The starting design is a nanobody modelled against an archaeal oxalate decarboxylase, OxdD. Its CDR3 lies along one target loop while its CDR2 rests on another.

Target sequence: MRVNQIENGLDLTKDAQNMAAIYDTSLEPGKGIELHFHPELEEIYYVLSGYGIMTIGDEKQEISRYDVVYIPELAPHTLFNSGNVPLRFITLSVKVKRDQRKF

Starting nanobody: QVQLVESGGGLVQAGGSLRLSCAASGRVSDSMVYGWYRQAPGKQRELVAAIVSKGYTAYGDFVKGRFTISRGNAKNTVYLQMNSLSVEDTAVYYCAALDPSRYSSATLSPDSMTYWGQGTQVTVSS

Predicted starting complex, target first:
């Protein structure tokens, strides 16, 4: 059993088969994450506190404490702190397995 | 290795519609990300719309639901349907592509794109 106390995140690629990373992120009011996407990764955001506007592809939704957001592989996404307090959330990134059934 | 050819630009009156097409050829991958970018005189090139391999799309904030990116079935062809055009939409529109297969993360900024077309002029008159 390994127990780690993290400040911002932990790279798991050396220790885990499929887990890539976990992050604890805080965005100040009016700040956000740049629009981006991940080849071969899927993610969740788990909101611990605050309010945000989550955009995945062409869908947009307000999120807040205890919401879980699933972000598929290749989906362009961004998150904006729409509130007046820090938006804090956990990111868990997982590798997407490719099925290579070939003859 | 990938070539991109835009078409469908031209002159259109404000409030009008235009459809741009981009044909991709060469070593085109099933994972390709395609985007439309525009550059007005004296301005930086900016994202208009992007489409990734699973059909996810993204749009620049200025689009406000007026434009739609789509992919053709048969020929690695990408379209931009532009509706409710205004004079502020006057620019050179570029098709661009990225093969994301070797990246763990990528942005949709112009700097992330590998392949570019020569551009097509869109002019919106009042």
């Amino acid at each position: 059993m390994r127990v780690n106390q993290i400040e911002n995140g932990l790279d798991l690629t050396k220790d885990a088969q499929n887990m890539a990373a976990i992050y604890d992120t805080s965005l100040e009011p009016g700040k956000g994450i740049e629009l981006h996407f991940h080849p071969e990764l899927e993610e969740i955001y788990y909101v611990l506190s605050g309010y945000g506007i989550m955009t995945i592809g062409d869908e947009k939704q307000e999120i807040s404490r205890y919401d879980v957001v699933y972000i598929p592989e290749l989906a362009p996404h961004t998150l904006f702190n729409s509130g007046n307090v820090p938006l804090r959330f956990i990111t868990l990134s997982v590798k997407v397995k490719r099925d290579q059934r070939k003859f | 290795q990938v070539q991109l050819v835009e078409s469908g630009g031209g002159l259109v009156q404000a409030g009008g519609s235009l459809r741009l097409s981009c044909a991709a050829s060469g070593r085109v991958s099933d994972s390709m990300v395609y985007g439309w970018y525009r550059q007005a005189p004296g301005k930086q090139r900016e994202l208009v719309a992007a489409i990734v391999s699973k059909g996810y799309t993204a749009y620049g904030d200025f689009v406000k639901g007026r434009f739609t990116i789509s992919r053709g079935n048969a020929k690695n062809t990408v379209y931009l349907q532009m509706n409710s055009l205004s004079v502020e939409d006057t620019a050179v529109y570029y098709c661009a592509a990225l093969d994301p297969s070797r990246y763990s993360s990528a942005t949709l900024s112009p700097d992330s794109m590998t392949y570019w077309g020569q551009g097509t002029q869109v002019t919106v008159s009042s």

Residues are numbered sequentially along each chain, not by an antibody scheme. CDR3 follows target residues Glu34 to Pro39, with hydrogen bonds from binder Ser104 to target His38 and between the backbones of binder Ala106 and target Phe37. CDR2 covers target Pro72, Leu74, Ala75 and Pro76, and Val33 of CDR1 meets target Phe37. All structures and binding outcomes here are computational estimates, and none has been measured. Each mutant of the binder is compared with the baseline, the best design so far.

The first mutant is V52L/P100W/S104Y. Val52 rests on target Leu74 and Pro76, Pro100 lies against target Phe37 and Pro39, and Ser104 bonds through its backbone to target His38. The combination seems to diminish predicted affinity. No reliable pose emerges, so contacts cannot explain the loss, although the larger side chains may crowd the interface.

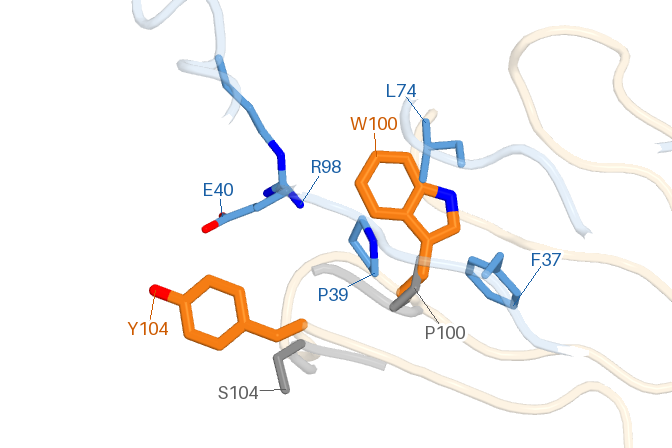
P100W and S104Y are shown with old side chains in gray, new ones in orange, and target Phe37, Pro39, Glu40, Leu74 and Arg98 in blue. Each close-up shows one of several predicted models, with close polar atoms joined by dashes; the discussion ignores those that don't recur across predictions.

Y56W/S104Y again replaces Ser104, now together with Tyr56, which covers target Pro72, Ala75 and Pro76. In the model, the pair likely favors complex formation, and it becomes the baseline. Trp56 keeps the old contacts and adds target Ile56, Gly57 and Leu74. Tyr104 retains the backbone bond while reaching target Glu40 and Leu41, and binder Asp61 gains a salt bridge to target Lys60. Both aromatic side chains plausibly bury more surface, though their contributions cannot be separated.

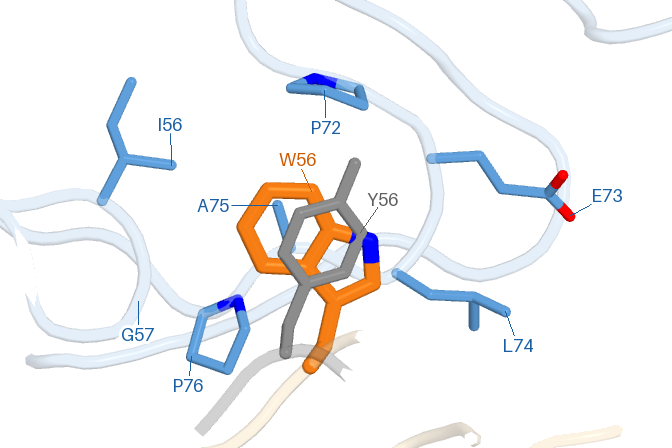
Y56W is shown with target Ile56, Gly57 and Pro72 to Pro76.

S31D/W56Y alters Ser31, which has no stable target contact, and Trp56, which spans two target loops. Following these substitutions, predicted binding is reduced. Asp31 forms a salt bridge with target Arg98, but Tyr56 no longer reaches target Ile56, Gly57 or Pro72, and the bridge from binder Asp61 disappears. The new charge pair apparently does not make up for these losses.

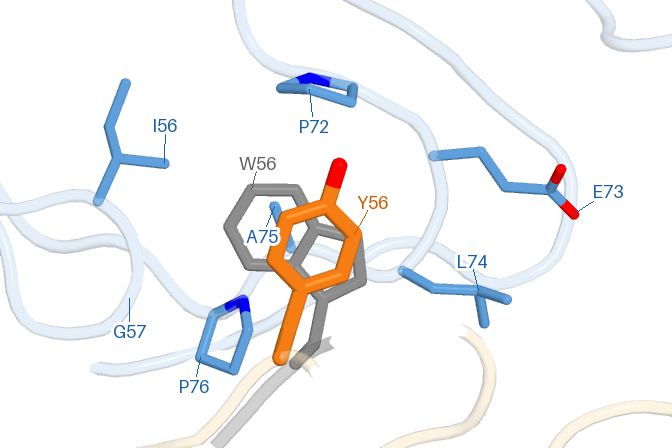
W56Y is drawn beside target Ile56, Gly57 and Pro72 to Pro76.

W56Y/S109Y pairs the same reversion with a change at Ser109, which only grazes target Glu34. Swapped into the baseline, the pair impairs modelled binding. The pose is too uncertain for contacts to be read. Both mutants that remove Trp56 fall behind, which suggests that its broad indole ring matters, although neither isolates it.

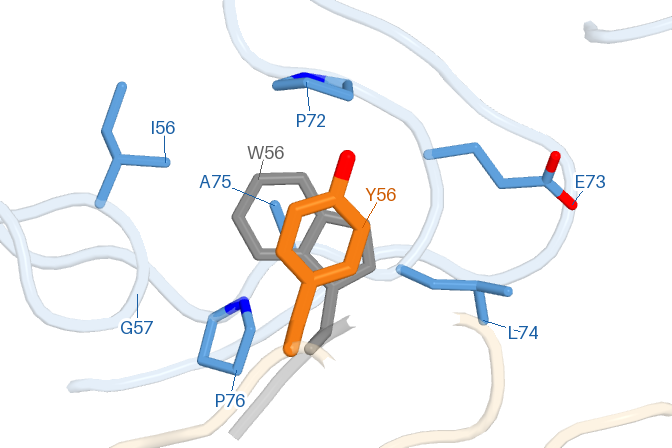
W56Y appears against the target's Pro72 to Pro76 loop, with Ile56 and Gly57.

L98V/S105Y/L108I changes CDR3, where Leu98 brushes target Phe37, Ser105 skims target His36 to Pro39, and Leu108 sits against target Leu35 and Phe37. As a result of these substitutions, predicted affinity roughly holds, and the baseline is unchanged. Ile108 keeps the same partners and Tyr105 settles on target His36, while Val98 makes no lasting contact and binder Asp61 loses its salt bridge. Small gains and losses may cancel.

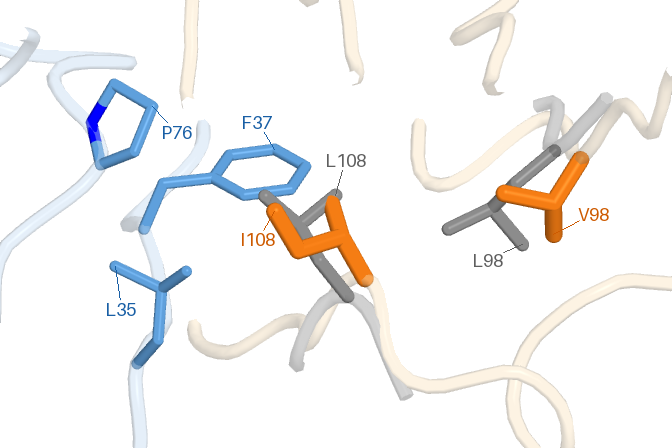
L108I and L98V are shown with target Leu35, Phe37 and Pro76.

V52D/S53N/Y103F replaces Val52, nestled among target Phe37, Leu74 and Pro76, along with Ser53 and Tyr103, which lightly touch target Leu74 and Pro39, respectively. This mutant's predicted grip on the target is far looser than before, and it finds no dependable pose. Asp52 is the likeliest cause, since placing a carboxylate among nonpolar side chains strips away its water without supplying a polar partner. The other substitutions may also contribute.

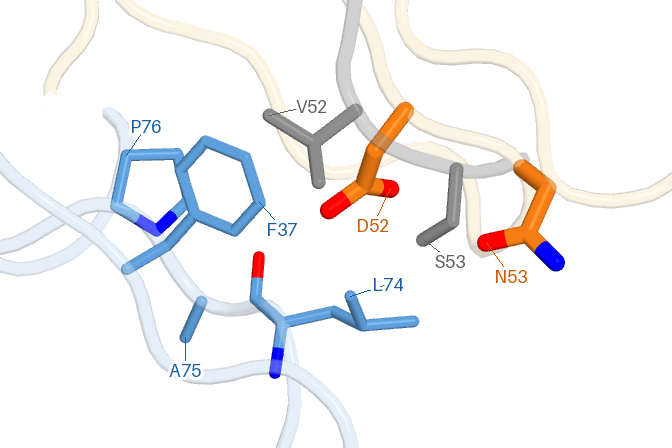
V52D and S53N are drawn near target Phe37, Leu74, Ala75 and Pro76.

A106V enlarges an alanine that both lies against target Phe37 and bonds to its backbone. The substitution seems to enhance predicted affinity and is carried forward. Val106 preserves both interactions and also reaches target Pro39. Because nothing else is substituted, the gain belongs to this position, where the branched side chain probably fills nonpolar space between the two target rings.

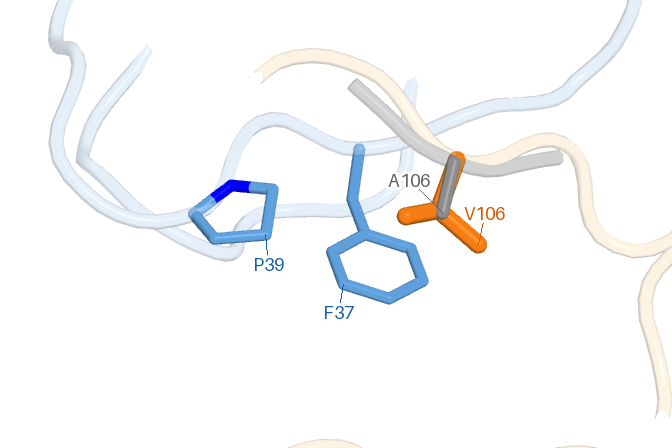
A106V is shown with target Phe37 and Pro39.

In T57H/L108I/M113F, the outgoing Thr57 grazes target Gly57, Asp58 and Pro76, and Met113 has no persistent contact. Leu108 pairs with the backbone of target Leu35 and lies against Leu35, Phe37 and Pro76. By prediction, the combination likely favors complex formation, and all three substitutions join the baseline. The new residues reproduce the old contacts, while binder Val52 gains contact with target Pro76 and binder Thr107 leaves target His36. These shifts do not clearly explain the improvement.

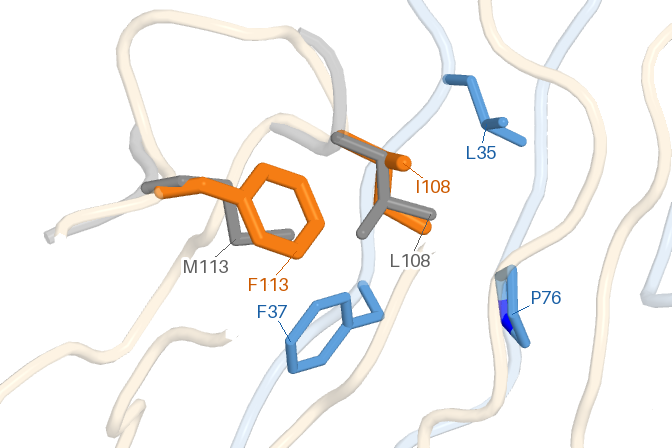
L108I and M113F appear with target Leu35, Phe37 and Pro76.

V33W/A58Y/T107Y puts aromatic rings where Val33 meets target Phe37, Ala58 meets target Leu35 and Pro76, and Thr107 meets target Glu34. Following this change, computed binding is greatly reduced. Each new residue nevertheless adds a target partner: Pro76 for Trp33, Thr55 for Tyr58 and His36 for Tyr107. Binder Ser105 also gains a hydrogen bond to target His38, while binder Ile108 loses target Pro76. The added bulk may strain an already close fit, and touching more residues need not mean fitting them better.

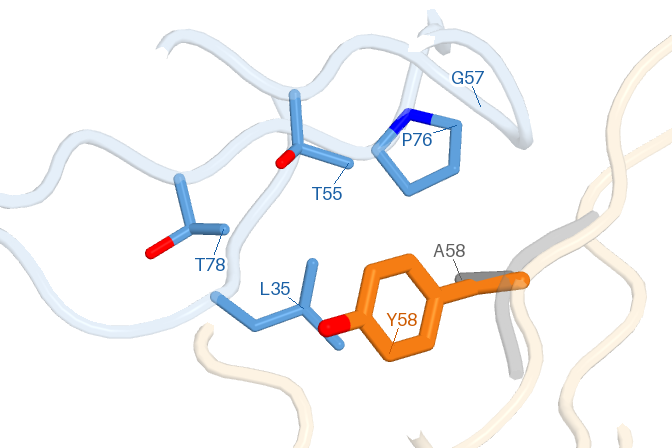
A58Y is drawn among target Leu35, Thr55, Gly57, Pro76 and Thr78.

S109R replaces a serine that now has no stable contact with the target. Introduced into the baseline, it does not appreciably alter predicted binding and is set aside. Arg109 does form a salt bridge with target Glu34. The attraction may be offset by the cost of desolvating both charges and ordering a flexible side chain.

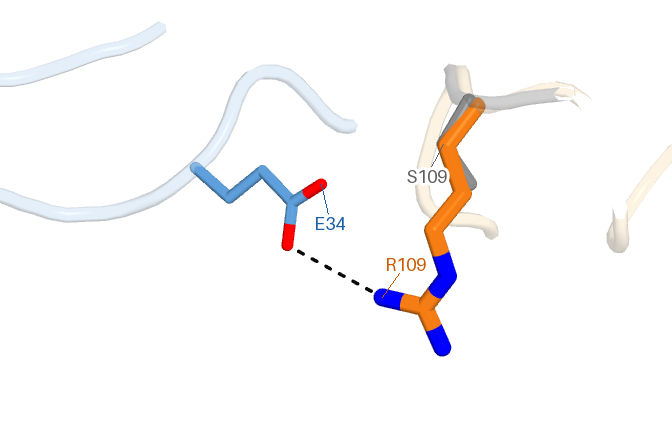
S109R is shown beside target Glu34.

R102G/Y103V/S109R combines that substitution with changes at Arg102, which has no consistent target partner, and Tyr103, which brushes target Pro39. As a result, predicted affinity increases, and this mutant becomes the baseline. Arg109 again bridges to target Glu34, Gly102 and Val103 add no contacts, and binder Ile108 loses target Pro76. Since S109R alone is neutral, the gain appears to need a change at 102 or 103, possibly together with the bridge. The contacts offer no mechanism, though smaller residues might let the loop settle more easily.

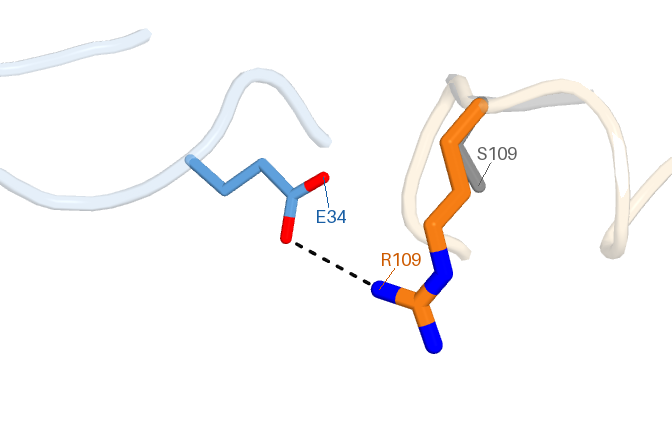
S109R is drawn with Glu34 of the target.

V33I adds a methylene group to the valine resting on target Phe37. The mutant's modelled grip is looser than before. Ile33 still meets Phe37, and binder Ile108 regains target Pro76, so no lost contact accounts for the decline. Together with the Trp33 mutant, this suggests that position 33 has little room beyond valine.

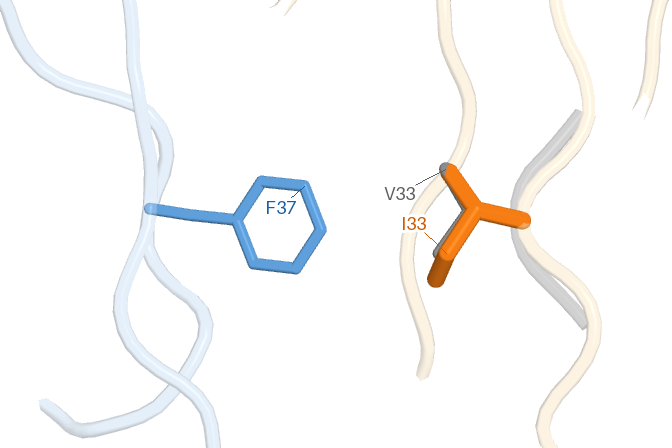
V33I is shown against target Phe37.

A58R/V106A changes Ala58, which sits on target Leu35 and Pro76, and Val106, which spans target Phe37 and Pro39. The pair seems to diminish predicted affinity sharply. Ala106 loses Pro39, while Arg58 keeps its neighbors and bonds to the backbone of target Gly57. Binder Lys54 gains a salt bridge to target Glu73 and contact with Leu74, and binder Tyr59 makes a backbone hydrogen bond to target Asp58. Undoing A106V probably explains part of the loss, and the long arginine may push CDR2 into a poorer position despite the new bonds.

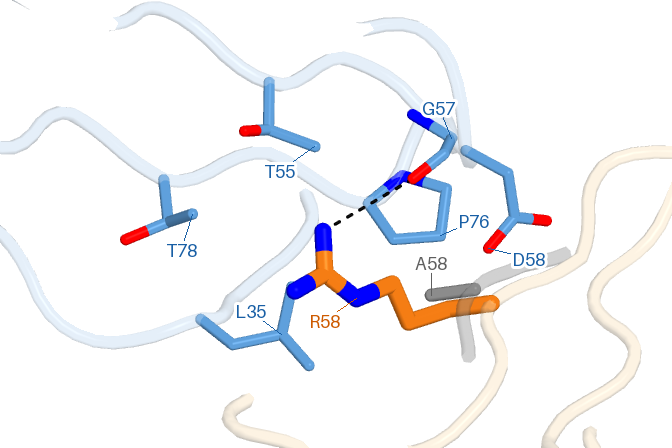
A58R appears with target Leu35, Thr55, Gly57, Asp58, Pro76 and Thr78.

V106G/I108F alters both residues that pair backbone to backbone with the target: Val106, lying on target Phe37 and Pro39, and Ile108, lying on target Leu35 and Phe37. In the model, the change likely disfavors complex formation. Gly106 keeps only its hydrogen bond, whereas Phe108 adds target His36 and Pro76 but loses the bond to Leu35. Binder Arg109 lies closer against target Glu34, but binder Ala58 and Pro100 part from target Leu35 and Phe37, respectively. Glycine probably leaves a gap, and the phenyl ring may displace the backbone.

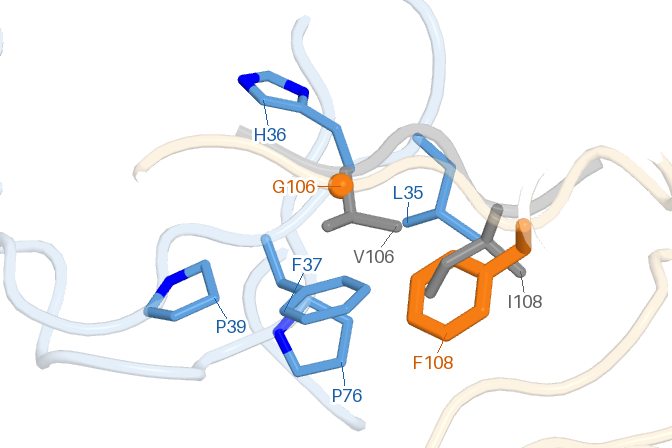
I108F and V106G are shown with target Leu35, His36, Phe37, Pro39 and Pro76.

V103F puts an aromatic ring where valine only skims target Pro39. Following the substitution, predicted binding is essentially unaltered, and the baseline keeps Val103. Binder Phe103 touches Pro39 just as lightly. Size therefore seems to matter little at this peripheral position, which weakens the idea that shrinking it drives the earlier gain.

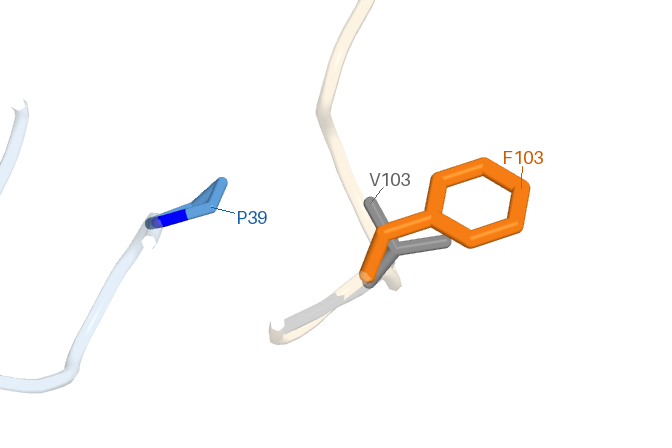
V103F is drawn near target Pro39.

S105H/I108L/R109Y replaces Ser105, which skims target His36 to Pro39, Ile108, which rests on target Leu35 and Phe37, and Arg109, the charged partner of target Glu34. Swapped into the baseline, the set impairs predicted binding. His105 lies against target His36 and His38, and Leu108 keeps the isoleucine's interactions. Tyr109 contacts Glu34 and hydrogen bonds to it, but cannot form a salt bridge. That loss may matter in this context, although the neutrality of S109R alone cautions against blaming it entirely.

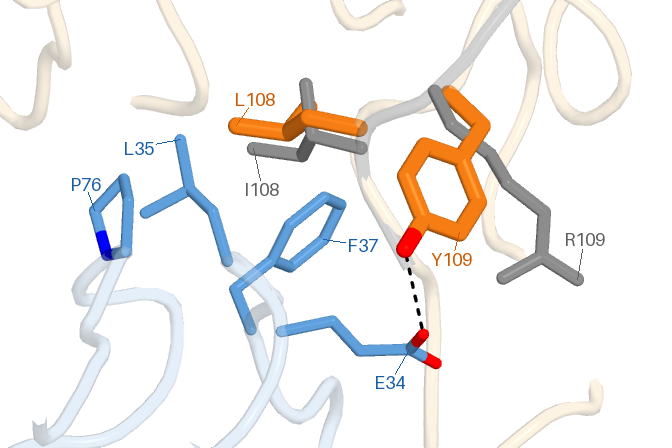
I108L and R109Y appear with target Glu34, Leu35, Phe37 and Pro76.

The best design overall is Y56W/T57H/R102G/Y103V/S104Y/A106V/L108I/S109R/M113F. It is predicted to bind far better than the starting nanobody, and its interface is modelled with confidence.

Final nanobody: QVQLVESGGGLVQAGGSLRLSCAASGRVSDSMVYGWYRQAPGKQRELVAAIVSKGWHAYGDFVKGRFTISRGNAKNTVYLQMNSLSVEDTAVYYCAALDPSGVYSVTIRPDSFTYWGQGTQVTVSS

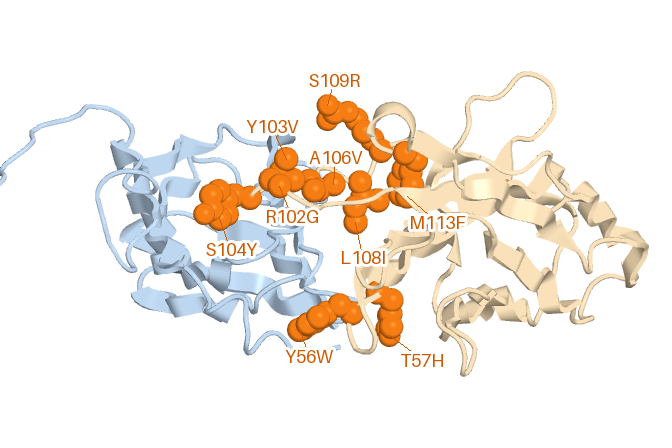
The whole final complex shows the target in pale blue and the binder in pale orange, with side chains that differ from the start as orange spheres.

For this target, the predictions favor a binder that fits closely around the nonpolar surface of Leu35, Phe37, Pro39, Leu74 and Pro76. In CDR3, positions 106 and 108 anchor the loop through backbone hydrogen bonds and suit branched aliphatic side chains. Valine at 106 has the most direct support, while isoleucine and leucine at 108 make similar contacts. Large aromatics are favored where they can spread across the surface, with binder Trp56 over two target loops and binder Tyr104 on target Glu40 and Leu41. Salt bridges from binder Asp61 to target Lys60 and from binder Arg109 to target Glu34 complete the interface, although a new charge pair alone need not help.

The predictions also favor keeping binder Val33, Val52, Ala58 and Pro100 compact and nonpolar, though only position 33 is varied on its own. They argue against bulk or charge at these sites, against shrinking binder positions 56 or 106, and against trading backbone pairing for extra side-chain contacts.